Substitutions in a nanobody against methylated-DNA--[protein]-cysteine S-methyltransferase

The target is methylated-DNA--[protein]-cysteine S-methyltransferase from Verrucomicrobiota, possibly a single domain of it.

Target sequence: MLCYDTYVLGNLTCTYVFTDVGLVSFEPEAKATKWRPSADWRRRLDDHFSGKSKLTDFDMAGTAFQKTVWRAIADIPRGETRTYTELAQIVGKPKAARAVASACAQNPLLFVIPCHRVVAKHGLGGYKYGTALKQQLLEQELC

Starting nanobody, numbered sequentially along the chain: DVQLQASGGGSVQAGGSLRLSCVASQNNINFFSLGWYRQVPGSQRERVALILLGKISYAGSVEGRFTISRDNAKNSIYLQMNNLKPEDSAVYYCRASSKTEYWGQGTQVTVSS

Structure prediction before any mutation:
């Protein structure tokens, strides 16, 4: 059964969807969905974003490769980065850096899967919401 | 689409205070970040204060003296500037960023020694 709620990150209202397995989507838009409203995940998100605990329960739609990449991204600590090439090696597909970058662009769990922490060898690389935001997020995480 | 209107600038002697205001033309627009920037003629705009996902940061030169704040009911952000110095003289711009960035028109702050 699909449930949804909104979550406020300071000045941003997000919408997320979850099941009894885990988090399905987390998006930076305030929107109604047809799913059942449920506040059951609010504390988990509070704990995740405050650093008290880390979310691991995900129910993401995607290929096996995408899910492997997204779970590897979830393990990148705040204040650290990995290159696309390094992630390709971590997931056991060392020649797949381009496919890793494509998986980052398809991230269903914005901020929760911290794809802004995945960078090119010689620069930031791309980001779905612009490289200015990517840089600001990385700078904020170093403080 | 979204318009930002900055106000509250003026002239003040060193050690004085000013409060800048920035009003957005719409509420309900989700922004990733809200901030204040400043520019002197011939230089690039520099970030002074930022709210990013609810976390506040300041440029080192203003930390402890400036405070950014927000009033959702009035659709506004503010910059309280205390203990002003001549080097704080600039045009101050508010900025809001979503998928698109929006800038206020600027408000002049002049600090005399």
């Amino acid at each position: 059964m699909l449930c949804y709620d909104t979550y406020v990150l300071g000045n941003l209202t997000c919408t997320y969807v979850f099941t009894d397995v885990g988090l399905v989507s987390f998006e930076p838009e305030a929107k109604a969905t047809k799913w059942r409203p449920s506040a059951d995940w609010r504390r988990r998100l509070d704990d995740h974003f405050s650093g008290k605990s880390k979310l691991t329960d995900f129910d993401m739609a995607g290929t096996a490769f995408q899910k492997t990449v997204w779970r590897a991204i979830a393990d990148i600590p705040r204040g650290e980065t990995r290159t696309y090439t390094e992630l390709a090696q971590i997931v056991g597909k060392p020649k797949a850096a381009r496919a890793v970058a494509s998986a980052c662009a398809q991230n269903p769990l914005l901020f929760v899967i911290p794809c802004h922490r995945v960078v090119a060898k010689h620069g930031l690389g791309g980001y779905k919401y612009g490289t200015a935001l990517k840089q600001q997020l990385l700078e904020q995480e170093l403080c | 689409d979204v318009q930002l209107q900055a106000s509250g600038g003026g002239s003040v002697q060193a050690g004085g205070s000013l409060r800048l205001s920035c009003v957005a033309s719409q509420n309900n627009i989700n922004f990733f970040s809200l901030g204040w920037y400043r520019q002197v003629p011939g230089s690039q705009r520099e970030r002074v204060a930022l709210i990013l996902l609810g976390k506040i940061s300041y440029a080192g030169s203003v930390e402890g003296r400036f405070t950014i704040s927000r009033d959702n009911a009035k659709n506004s952000i503010y910059l309280q500037m205390n203990n002003l110095k001549p080097e704080d003289s600039a045009v101050y711009y508010c900025r809001a960023s979503s998928k698109t960035e929006y800038w206020g028109q600027g408000t002049q702050v002049t600090v005399s020694s």

All structures and binding changes here come from computational prediction, and none is measured.

Candidate 1. Computationally, the binder carrying L50S binds far less favorably than its parent, the best design so far, which here is the starting nanobody. Binder L50, in CDR2, rests against Q136 on a target helix. With serine there, the model cannot place the nanobody reliably, so the new contacts are unknown. Even a polar residue like glutamine has methylene groups for a leucine to cover, and serine is probably too short to do so.

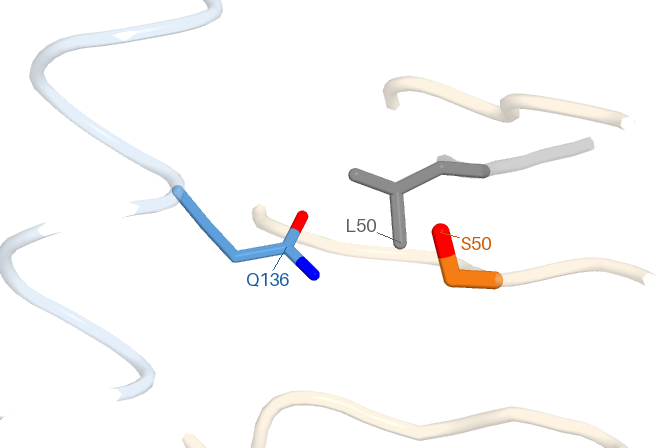
Close-up of L50S near target Q136, with the old side chain in gray, the new one in orange and target residues in blue. These views use one predicted model apiece and draw its polar contacts as dashes; some don't hold up in repeat predictions, and the text doesn't count them.

Candidate 2. L52S, when compared with the parent, is predicted to produce much looser binding. Binder L52, also in CDR2, lies across target Q136, L137 and Q140, and its backbone forms a hydrogen bond to Q140. The serine variant has no dependable bound arrangement. Serine can offer the same backbone groups, so the likelier cause is the loss of leucine's nonpolar bulk against the helix.

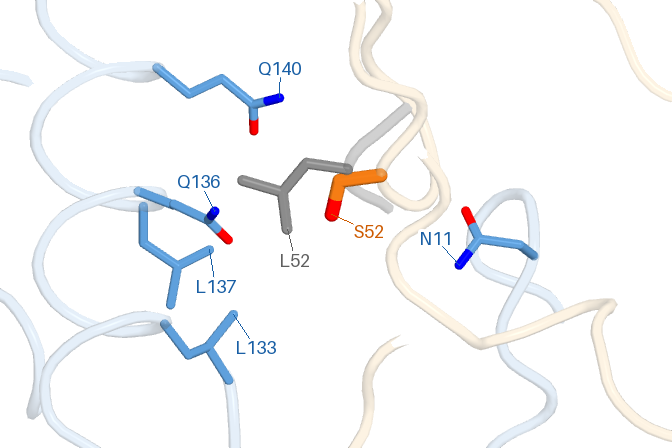
L52S overlaid on the parent's pose, with target N11, L133, Q136, L137 and Q140.

Candidate 3. The L52N variant is expected to show far weaker binding than the parent. Asparagine is close to leucine in size and branches at the same carbon, but it brings a polar amide to the surface around target L137. Again the model finds no convincing complex. Restoring approximate size is apparently not enough, perhaps because an amide is costly to bury without well-placed hydrogen-bond partners.

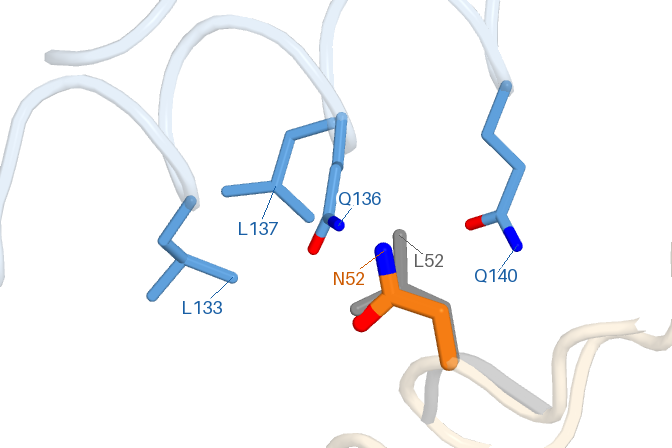
L52N overlaid on the parent's pose, with target L133, Q136, L137 and Q140.

Candidate 4. The F32I/L52A variant shows much poorer predicted binding. Binder F32, in CDR1, sits among target L12, P28, F111, Y129 and L133, a largely hydrophobic pocket assembled from strand, loop and helix. Isoleucine replaces its flat ring with a smaller branched group, while alanine removes most of the side chain that position 52 lays on the helix. The resulting placement is uncertain, and the loss cannot be divided between the two substitutions.

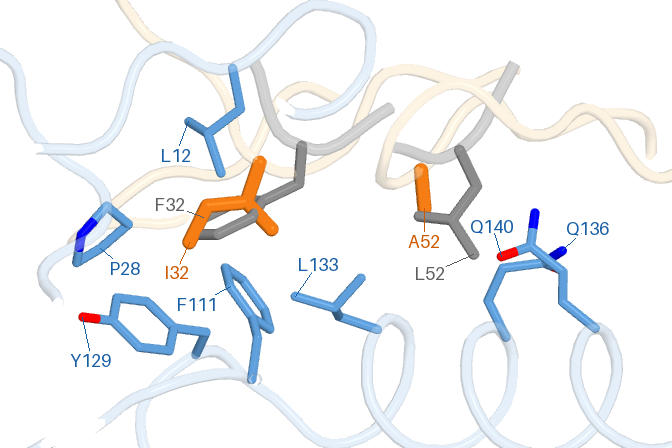
F32I/L52A, with target L12, P28, F111, Y129, L133, Q136 and Q140.

Candidate 5. In the model, the binder carrying F32M compares very unfavorably with the parent. Methionine is hydrophobic and fairly large, yet it yields no trustworthy binding geometry in place of the ring. The pocket therefore seems to need more than a nonpolar occupant. A rigid aromatic face may fit beside target P28, F111 and Y129 in a way that a flexible chain cannot.

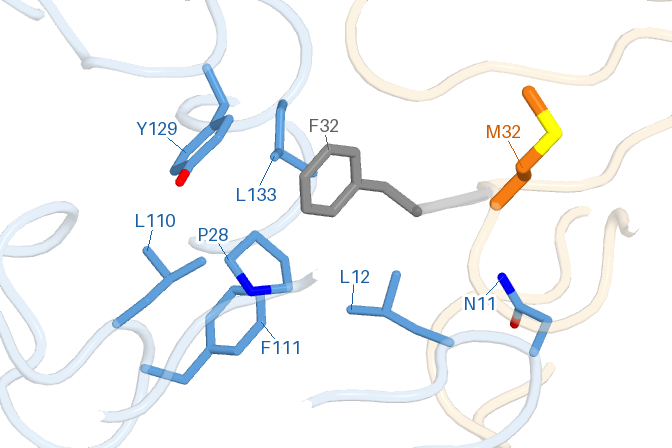
F32M overlaid on the parent's pose, with target N11, L12, P28, L110, F111, Y129 and L133.

Candidate 6. K55R produces tighter predicted binding than the parent. Binder K55, in CDR2, touches target Q140 and lies near the similarly charged target R78. Arginine keeps both the contact and the nearby like charge, so the local contacts do not explain the gain. Elsewhere, the backbone of binder L53 acquires a hydrogen bond to target N11, which may reflect a small adjustment of the loop. K55R is carried forward into the new parent.

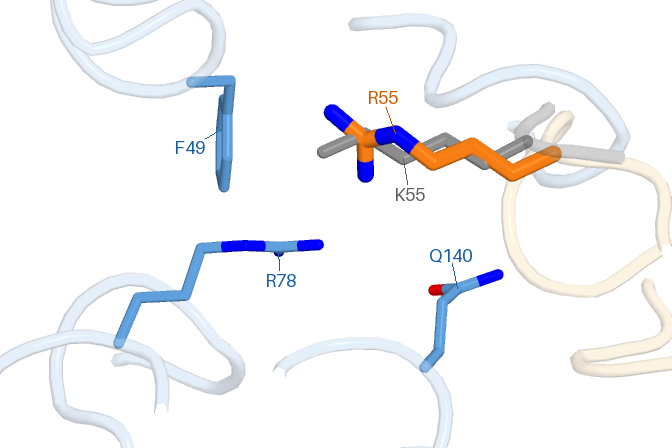
K55R, with target F49, R78 and Q140.

Candidate 7. The F32M/L34F variant is expected to bind much more weakly than the parent. In that parent, binder F32 fills its pocket, now reaching target L110 too, and its backbone hydrogen-bonds to target N11. Binder L34, also in CDR1, only grazes N11. The variant settles into no clear orientation. F32M alone was very damaging in the starting design and could account for this result, so we learn little about L34F except that it provides no rescue.

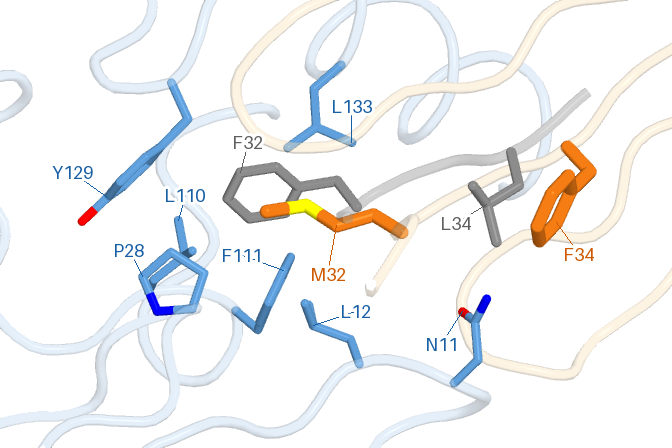
F32M/L34F, with target N11, L12, P28, L110, F111, Y129 and L133.

Candidate 8. The S97I variant shows far better predicted binding. Binder S97, in CDR3, has no consistent contact with the target, whereas isoleucine reaches A132 and L133 on the helix. Both are nonpolar, and L133 also lines the pocket of binder F32. The larger side chain plausibly extends an existing hydrophobic contact onto surface that serine left uncovered. The parent now carries K55R/S97I.

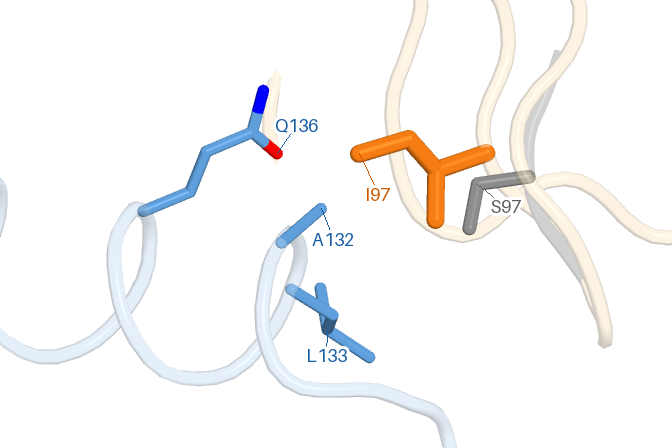
S97I, with target A132, L133 and Q136.

Candidate 9. Computationally, the binder carrying R55L/I97Q binds far less favorably than the parent. Leucine removes the positive charge near target R78 and shortens the side chain that meets target Q140. Glutamine puts a polar amide where isoleucine covered target A132 and L133. No reliable complex emerges. Losing that hydrophobic contact is a reasonable suspect, but neither substitution is tested alone.

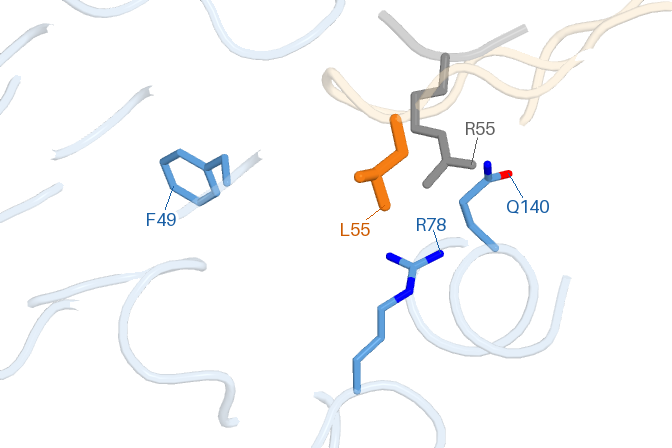
The R55L substitution of this pair, with target F49, R78 and Q140.

Candidate 10. L52M, compared with the parent, is predicted to loosen binding greatly. Methionine touches the same target residues as leucine, Q136, L137 and Q140, and keeps the backbone hydrogen bond to Q140. The identity of the contacts thus does not explain the loss. Taken with the serine and asparagine variants, the result suggests that this site needs leucine's compact, branched shape as well as its hydrophobicity.

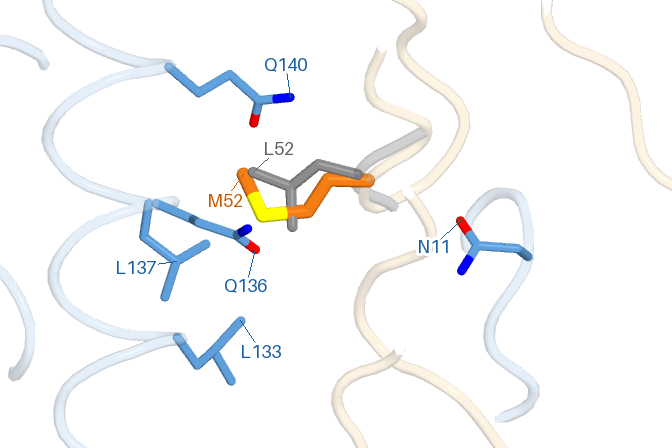
L52M, with target N11, L133, Q136, L137 and Q140.

Candidate 11. The L34F variant is predicted to show weaker binding than the parent. This time binder F32 is intact, so the effect belongs to position 34. Phenylalanine only brushes target N11, just as leucine does, and a new contact between binder K99 and target Y129 does not prevent the decline. The added bulk finds no more target surface and may disturb neighboring binder residues, though the contacts give no clear cause.

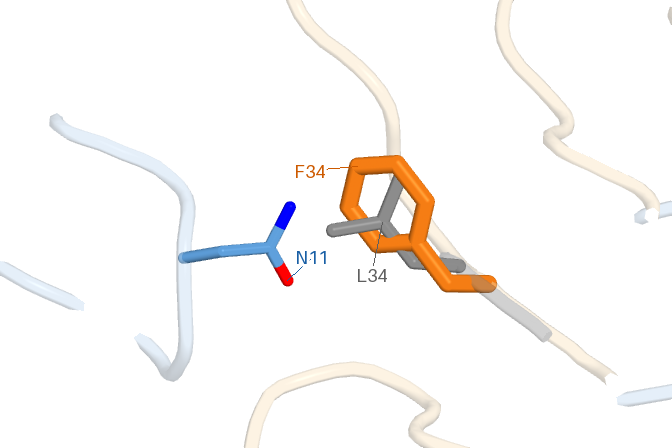
L34F, with target N11.

Candidate 12. The R95H/S98T variant shows better binding in the prediction. Both positions are in CDR3, and neither engages the target much. R95 lightly touches target A132 and Q136, and histidine retains only the touch on Q136. Threonine gives up the faint contact of S98 with target Y129. The gains appear elsewhere: binder L53 meets target L9, binder E101 meets target A132, and the hydrogen bond from the backbone of binder F31 to target N11 becomes a backbone-to-backbone bond. The pair may help indirectly by adjusting how the loops sit, and neither member can be credited alone. Both join K55R/S97I in the parent.

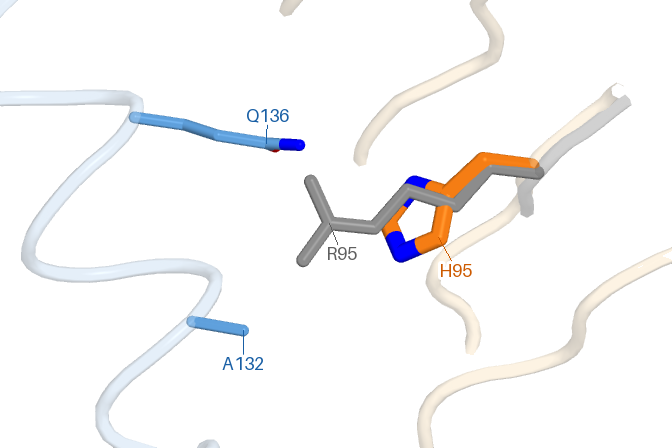
The R95H substitution of this pair, with target A132 and Q136.

Candidate 13. In the model, the binder carrying F31L binds comparably to the parent. At this CDR1 position, leucine keeps the backbone-to-backbone hydrogen bond with target N11 and adds some packing against that residue, while binder N30 loses its packing against target T13. Position 31 seems to work mainly through its main chain, which would explain why its ring is dispensable. The parent keeps F31.

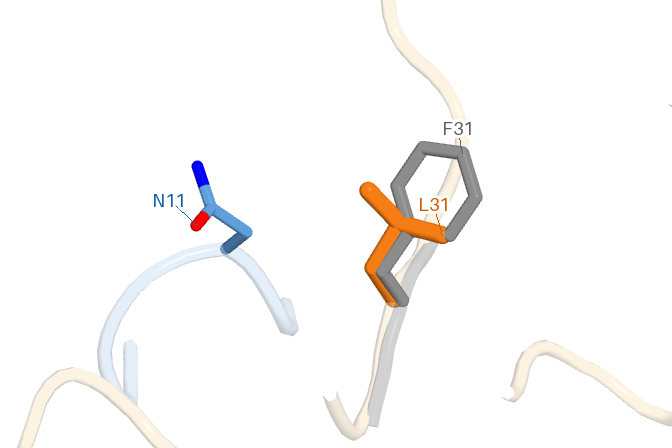
F31L, with target N11.

Candidate 14. F32P produces much looser computed binding than the parent. Proline still touches target L12 and L133 but no longer reaches P28, L110, F111 or Y129. The backbone bond between binder F31 and target N11 disappears, as does the contact of binder L53 with target L12. New contacts, from binder L53 to target L137 and binder K99 to target Y129, do not compensate. Like the other replacements of F32, proline lacks the aromatic ring, and its constrained backbone may also distort CDR1.

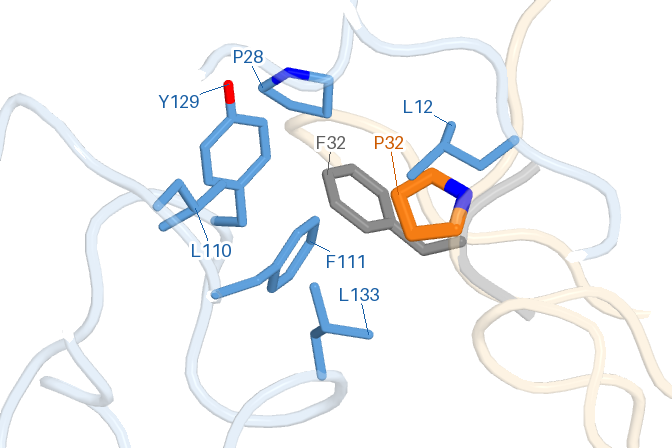
F32P, with target L12, P28, L110, F111, Y129 and L133.

Candidate 15. The N30D/L53Y variant is expected to show far weaker binding than the parent. Binder N30, in CDR1, lies against target L12 and T13 and hydrogen-bonds to the backbone of T13 and P28. Binder L53, in CDR2, nestles among target L9, L12 and F111. The model cannot dock the variant with any certainty. Aspartate lacks asparagine's side-chain hydrogen-bond donor and adds a charge, while tyrosine may crowd a site that fits leucine. Either or both could be responsible.

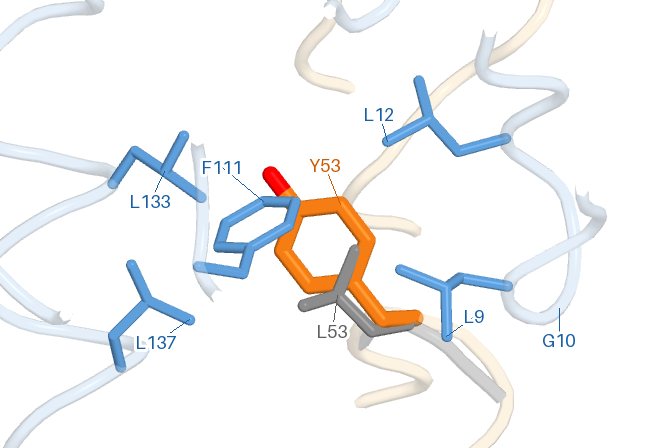
The L53Y substitution of this pair overlaid on the parent's pose, with target L9, G10, L12, F111, L133 and L137.

Candidate 16. The R55F variant shows essentially unchanged predicted binding. Phenylalanine removes the like charge near target R78, but it only skims target F49 and Q140, whereas arginine lies firmly against Q140. Reduced repulsion and reduced contact may roughly cancel. A positive charge is evidently not required here, and the parent keeps R55.

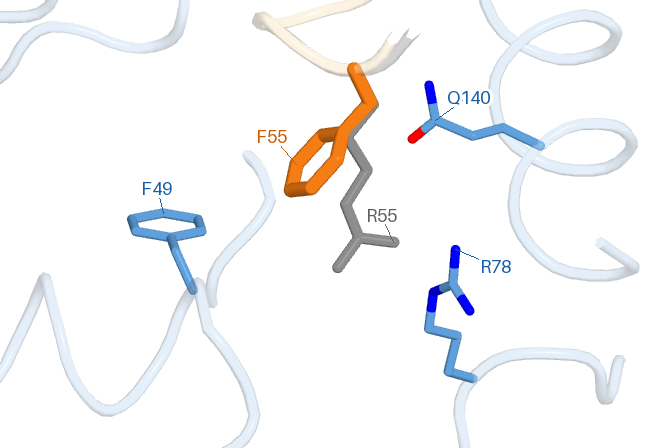
R55F, with target F49, R78 and Q140.

The best design overall is candidate 12, which carries K55R/R95H/S97I/S98T. It is predicted to bind far better than the starting nanobody, and its interface is modelled with confidence.

Final sequence: DVQLQASGGGSVQAGGSLRLSCVASQNNINFFSLGWYRQVPGSQRERVALILLGRISYAGSVEGRFTISRDNAKNSIYLQMNNLKPEDSAVYYCHAITKTEYWGQGTQVTVSS

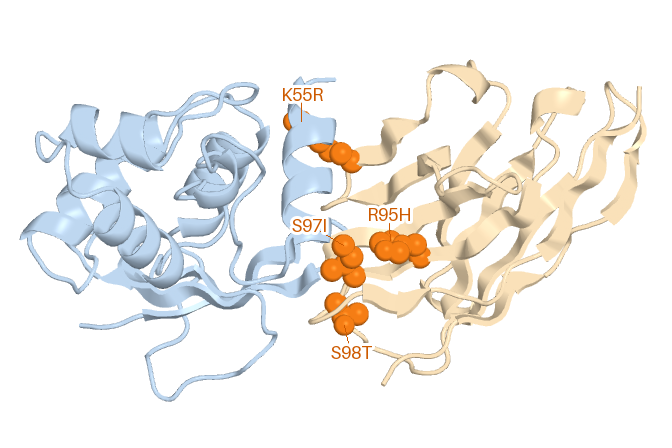
The final complex, with the target in pale blue, the binder in pale orange and the side chains that differ from the start as orange spheres.

Against this target, the predictions favor closely fitted hydrophobic side chains. Binder position 32 does best with phenylalanine in the pocket formed by target L12, P28, L110, F111, Y129 and L133. Binder positions 50 and 52 favor leucine along the target helix, the first at Q136 and the second across Q136, L137 and Q140. Isoleucine at binder position 97, covering target A132 and L133, gives the largest predicted gain. Binder L53, against target L9, L12 and F111, is also worth keeping, although it is changed only as part of a pair.

Hydrogen bonds accompany this packing in the final model: binder N30 to the backbone of target T13 and P28, the backbone of binder F31 to that of target N11, and binder S33 and Y37 to target Q136. There is more freedom at binder position 31, which accepts leucine, and at 55, where arginine is favored over lysine and phenylalanine does about as well as arginine. H95 and T98 are supported only together. The predictions argue against serine at 50, polar residues at 52, loss of the ring at 32 and phenylalanine at 34. They also warn against treating hydrophobic residues as interchangeable, since methionine substitutes poorly at both 32 and 52.